The starting design is a nanobody against the bacterial toxin YoeB. Its CDR3 runs along a strand near the target's N-terminus, while CDR1, CDR2 and nearby framework residues cover the helix that follows.

Target sequence: MKIAFTELSWHDYLWFQQNDKKLLKRINLLIKAIARDPFDGIGKPEPLKANLSGYWSRRINSEHRLVYTIADRDLLIISCRFHYQR

Starting design: EVQLVESGGGVVQPGGSLRLSCAASGFTFSSYLMYWYRQAAGIERELIAYISPSGRTDYVDSVKGRFTISRDNSENTMYLQMNSLRAEDTGLYYCARGRKIGGFYILDGENADHWGQGTLVTVSS

This is the structural model for those sequences.
């Protein structure tokens, strides 16, 4: 399973790598949990609706969400910083 | 063939300034996230700054406020303006291209897939 990022989500991932290693560790734990079971596990996984139907969210902390989907057996991460950024 | 060629390194006194350039060829430069890394003697390379295709930037804490990364997509060139240089900034400076496969960035341990040869910066009094 490849773990793929868009340009925006990759920029967010690098931001955590540079600025918050504790939250980066949390993000990496969530990614590992998603790879094991995309729909259950840590971070209160929930399906998103409307224009994000087919995507799922897991809680990084009170401010940040990991938004992802499974495409062709790969994990695609579209956001990992600020739940109100589009 | 992808090529990255750094230039602009040299010897400078503490408090001085240098501007590094990274000339890129062999790929669509405007589509890639780009990095500056540095390597001091006996230490692993460290990522110090990066810039997205649209110009979004970030920096490691030790260079924030002193270094500015920029790009000119029409000239296929990335820059690092280094101000208020300190002895600990001495090292070999590399530009690197973000590793992108099928339009995505892959988490597999390597941020970059191509590197320049490096340009040496020495901050000495």

Binder residues 104 to 107 form the strand contact, and binder Leu33, Tyr35, Tyr50, Arg56 and Asp58 face the helix. All structures, gains, losses and ties described here are computed, not measured. Residues belong to the binder unless marked as the target's.

The first trial puts arginine in place of Tyr50, which lies against target His11 and Leu14 and hydrogen-bonds to the backbone of target Trp15. The variant scores far below the starting design. It has no reliable modelled pose, perhaps because a flexible, charged chain cannot replace a ring on this helix.

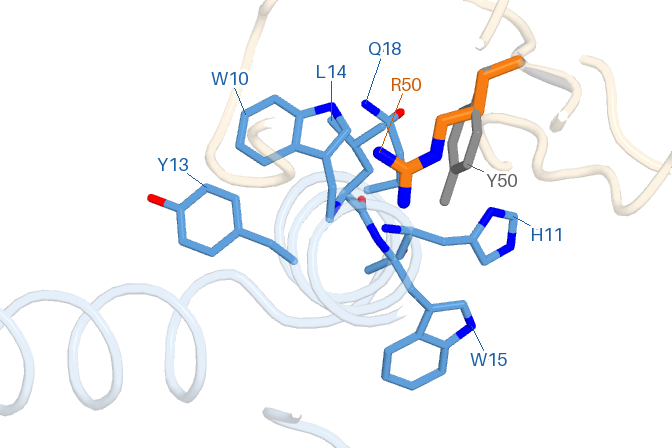
Arginine (orange) in place of Tyr50 (gray), overlaid on the earlier pose, with target residues including His11, Leu14 and Trp15 in blue. Only one of the repeated predictions is pictured each time, with dashes for its possible hydrogen bonds; the text follows the consensus of the predictions, so the two can differ.

Next comes isoleucine in place of Thr57, a CDR2 residue that grazes target His11. This is superior by the score and becomes the current lead. Ile57 makes equally little contact, but Ser52 and Ser54 gain hydrogen bonds to target Glu7, suggesting an indirect effect on how the loop sits.

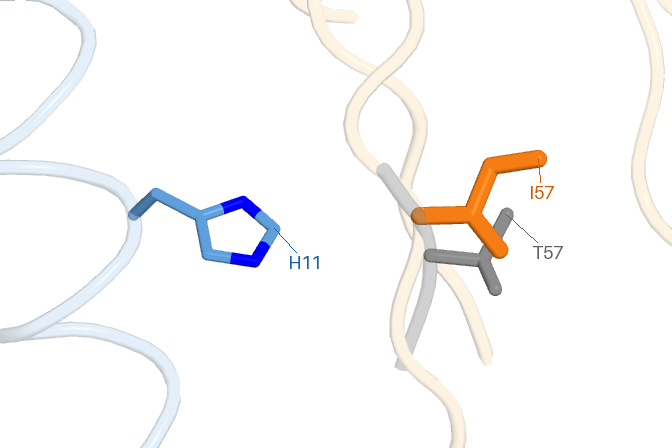
Isoleucine in place of Thr57, beside target His11.

The third trial has glutamate in place of Tyr50, which now bonds to the backbone of both target His11 and Trp15. It is predicted to bind far worse than the current lead. No dependable pose emerges; a short, charged side chain is probably poor cover for target Leu14.

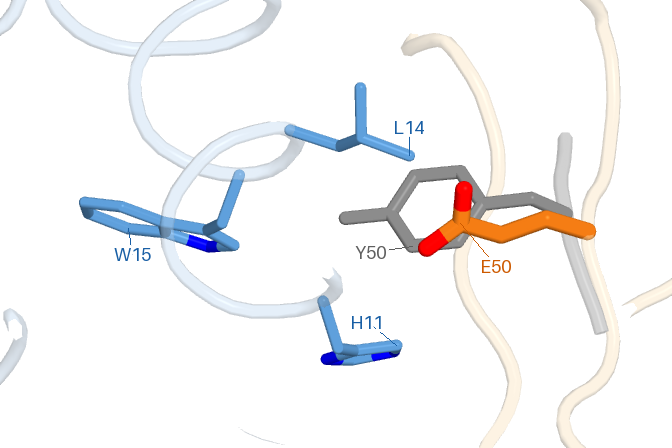
Glutamate in place of Tyr50, with target His11, Leu14 and Trp15.

Two CDR3 mutations follow: glycine in place of Leu107, which nestles among target Ile3, Phe5, Trp10 and Tyr13, and alanine in place of Asn111, which touches target Trp10 and bonds to target Gln17. The pair scores far below the current lead. Gly107 keeps only its backbone bond to target Ile3, and Ala111 loses the bond to target Gln17. Either loss could contribute.

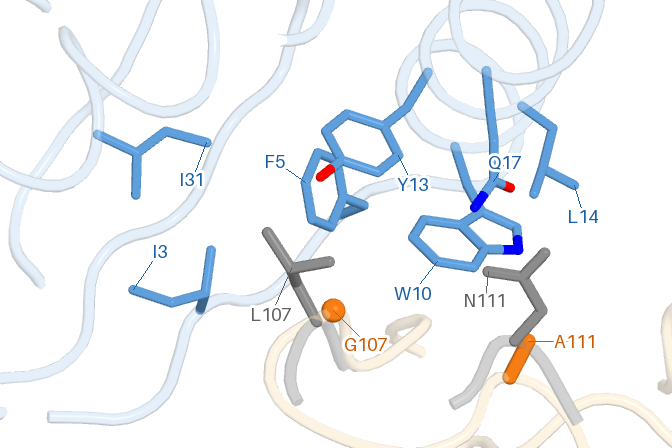
Glycine in place of Leu107 and alanine in place of Asn111, near target Ile3, Phe5, Trp10, Tyr13 and Gln17.

The fifth trial combines proline in place of Ile57, at the edge of target His11, with tyrosine in place of Ile101, which has no lasting target contact. The result is far inferior by the score. It cannot be placed with confidence. Proline may distort CDR2, though the tyrosine could also be responsible.

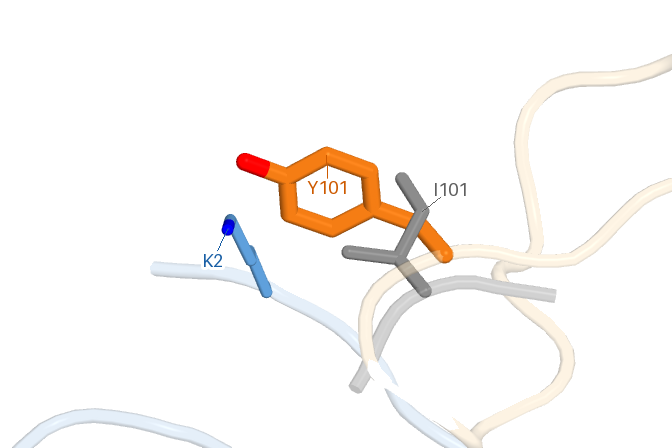
Tyrosine in place of Ile101, with target Lys2.

The next variant has leucine in place of Phe29, off the interface in CDR1, and tyrosine in place of Phe104, which covers target Ala4, Phe5, Thr6 and Leu76. It scores above the current lead, and both mutations carry forward. Tyr104 covers the same residues and Leu29 stays out of contact. Elsewhere, Asp58 gains a hydrogen bond to target His11 and Ser52 loses one to target Glu7. These contacts do not show which mutation helps.

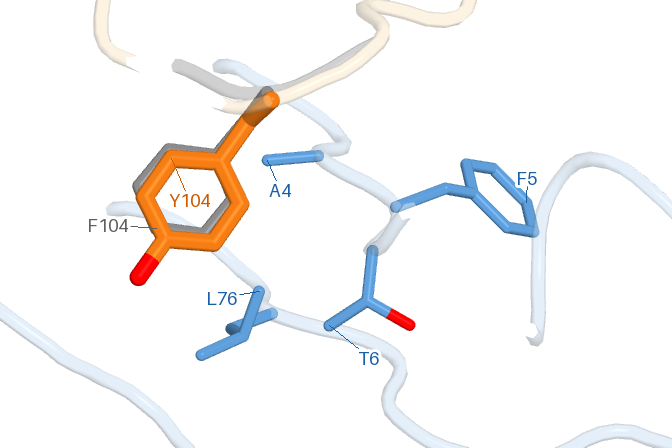
Tyrosine in place of Phe104, against target Ala4, Phe5, Thr6 and Leu76.

The seventh trial puts leucine in place of Tyr50, on the target helix, and methionine in place of Tyr105, which touches target Glu7 and Trp10 and pairs with the backbone of target Phe5. It is predicted to bind far worse. The pose is uncertain, plausibly because both loops lose an aromatic anchor.

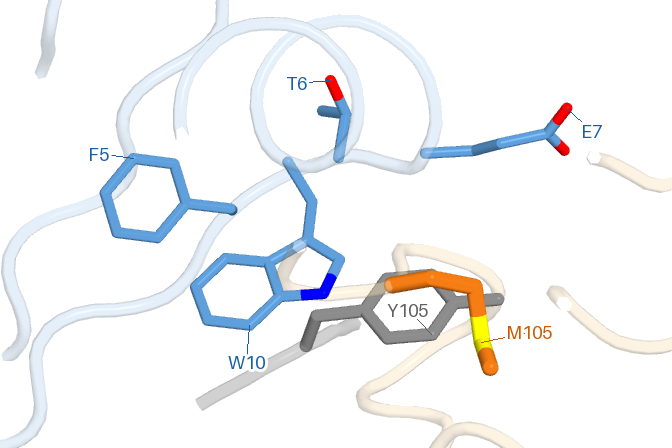
Methionine in place of Tyr105, overlaid on the earlier pose, with target Phe5, Thr6, Glu7 and Trp10.

Glycine then goes in place of both Asp58, which bonds to target His11 and touches target Trp15, and Leu107, in its hydrophobic pocket. This scores far below the current lead. Gly58 only brushes target Gln18, Gly107 loses its packing, and the salt bridge from Arg56 to target Asp12 disappears. Both halves of the interface probably suffer.

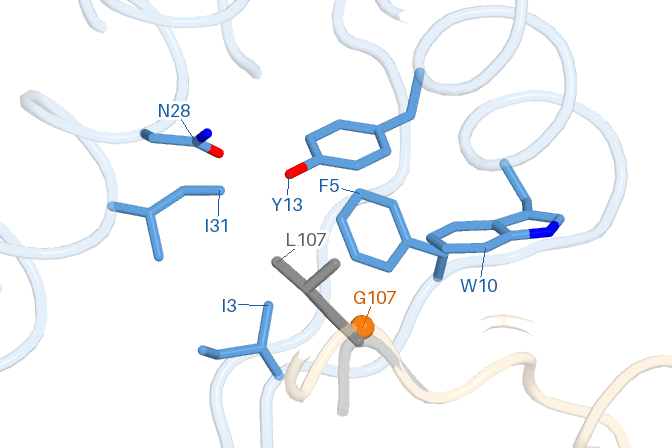
Glycine in place of Leu107, with target Ile3, Phe5, Trp10 and Tyr13.

The ninth trial has aspartate in place of Gly109, which lacks a steady partner, and isoleucine in place of Asn111, now only skimming target Trp10, Leu14 and Gln17. It is far inferior by the score. Ile111 rests on target Trp10 and Asp109 finds no partner, while Arg56 loses its salt bridge and Asp58 its bond to target His11. A changed CDR3 shape may shift the whole binder.

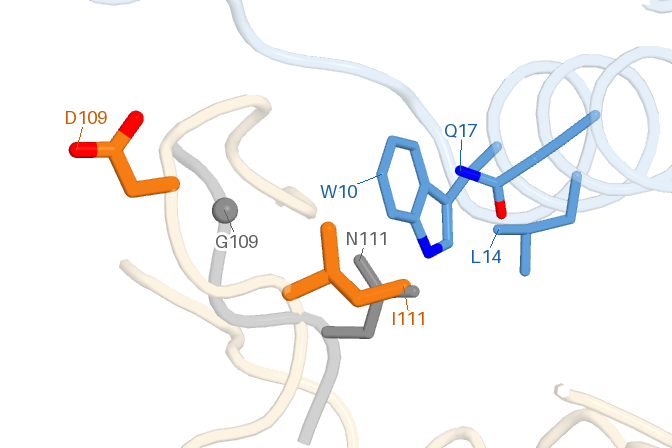
Isoleucine in place of Asn111 and aspartate in place of Gly109, with target Trp10, Leu14 and Gln17.

Glycine in place of Leu107, the residue packed against target Ile3, Phe5, Trp10 and Tyr13, is next tried alone. It scores below the current lead. The backbone bond survives and nothing else changes, so lost side-chain packing is the likely cost. The larger drops in the earlier pairs suggest that their other mutations also hurt.

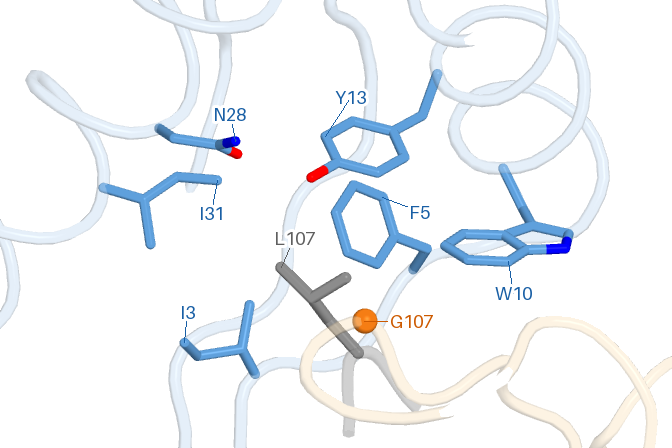
Glycine in place of Leu107, among target Ile3, Phe5, Trp10, Tyr13, Asn28 and Ile31.

The eleventh trial puts phenylalanine in place of Leu107, in the same pocket. It is predicted to bind worse. The ring reaches target Phe5, Trp10 and Tyr13, but only the backbone bond remains with target Ile3, and Asp58 loses its helix contacts. Shape seems to matter here as well as hydrophobicity.

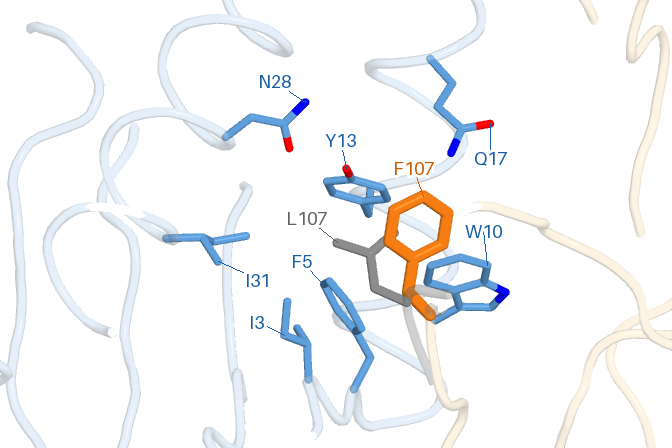
Phenylalanine in place of Leu107, with target Ile3, Phe5, Trp10 and Tyr13.

Next is proline in place of Gly98, a CDR3 residue with no persistent target contact. The variant is superior by the score and becomes the current lead. Pro98 lightly touches target Trp10 and Leu33 now packs against that ring, although Asp58 leaves target Trp15. Proline may steady the base of the loop.

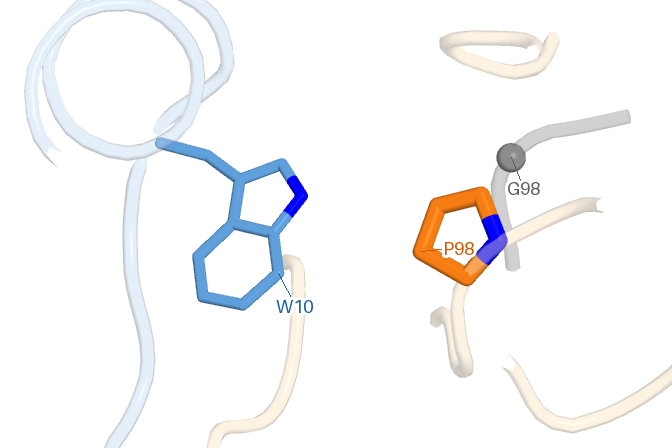
Proline in place of Gly98, near target Trp10.

The thirteenth trial has arginine in place of Ile57, which still grazes target His11. It scores about level with the current lead and is not kept. Arginine makes the same marginal contact, so this position apparently does not require a hydrophobic side chain.

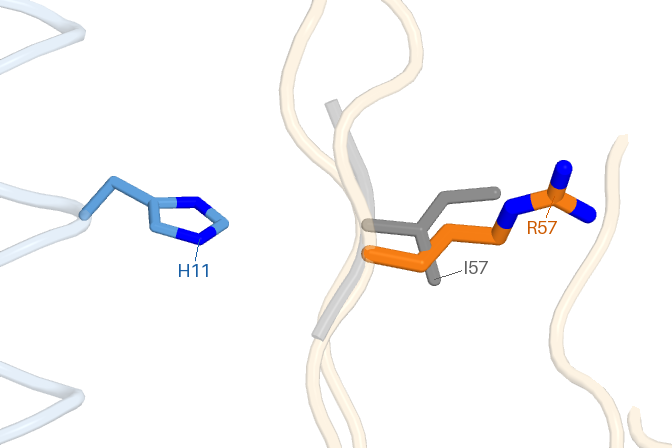
Arginine in place of Ile57, beside target His11.

Another pair is glycine in place of Ser54, which hydrogen-bonds to target Glu7, and leucine in place of Tyr105, which lies over target Thr6, Glu7 and Trp10. It scores far below the current lead. No trustworthy pose results, possibly because target Glu7 loses support from both loops.

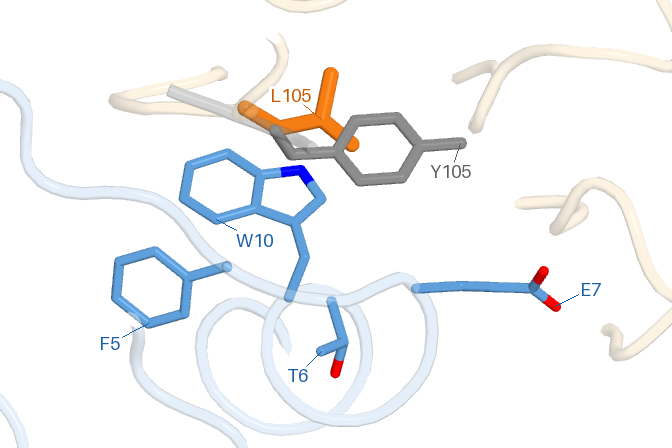
Leucine in place of Tyr105, overlaid on the earlier pose, with target Phe5, Thr6, Glu7 and Trp10.

The fifteenth trial puts leucine in place of Tyr50, against target His11 and Leu14, and isoleucine in place of Tyr105, against target Thr6, Glu7 and Trp10. It is predicted to bind far worse. Leu50 hardly reaches the helix and makes no hydrogen bonds to it. Ile105 keeps its backbone pairing but packs only against target Trp10. The smaller side chains seem unable to span what the rings cover.

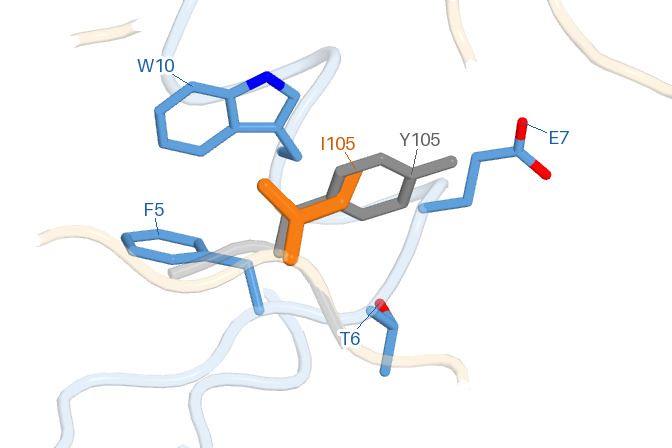
Isoleucine in place of Tyr105, with target Phe5, Thr6, Glu7 and Trp10.

Then come phenylalanine in place of Pro98, which brushes target Trp10, and leucine in place of Ile106, which rests on target Ala4. The variant is far inferior by the score. Both contacts persist, but Leu33 loses target His11 and Leu14, and Leu47 also loses target Leu14. Added bulk or a reshaped CDR3 may push the binder away from the helix.

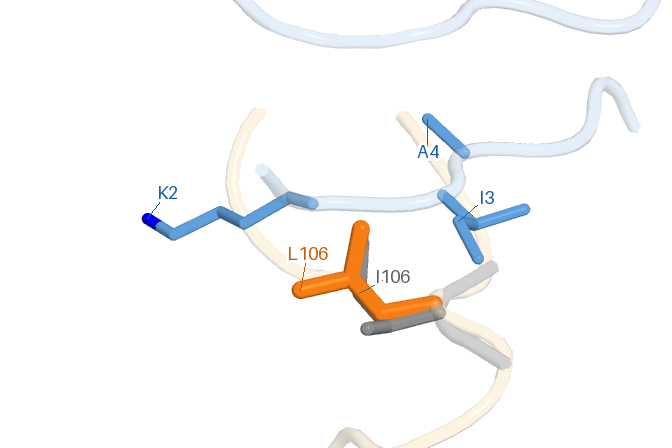
Leucine in place of Ile106, with target Lys2, Ile3 and Ala4.

The best design is that of the twelfth trial, carrying Leu29, Ile57, Pro98 and Tyr104. It scores far above the start, and its interface is modelled with confidence.

Final design: EVQLVESGGGVVQPGGSLRLSCAASGFTLSSYLMYWYRQAAGIERELIAYISPSGRIDYVDSVKGRFTISRDNSENTMYLQMNSLRAEDTGLYYCARPRKIGGYYILDGENADHWGQGTLVTVSS

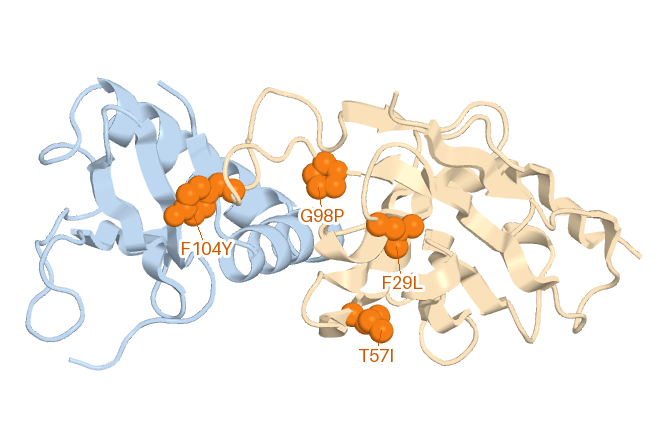
The final complex, with the target pale blue, the binder pale orange and side chains that differ from the start as orange spheres.

Against YoeB, the predictions favor a binder that holds strand and helix together. On the strand side, they favor backbone pairing from positions 105 and 107, aromatic rings at 104 and 105, and leucine at 107 to fit among target Ile3, Phe5, Trp10 and Tyr13. On the helix, they favor tyrosine at 50, which both packs and hydrogen-bonds, supported by Leu33 and by polar partners for target Glu7, His11 and Asp12 at positions 54, 58 and 56. Proline suits position 98, and isoleucine and arginine do about equally well at 57. The predictions disfavor charged residues at 50 and either glycine or phenylalanine at 107. Aliphatic replacements for Tyr50 or Tyr105 and nonpolar replacements for Asn111 also look unfavorable, though that evidence comes only from paired mutations.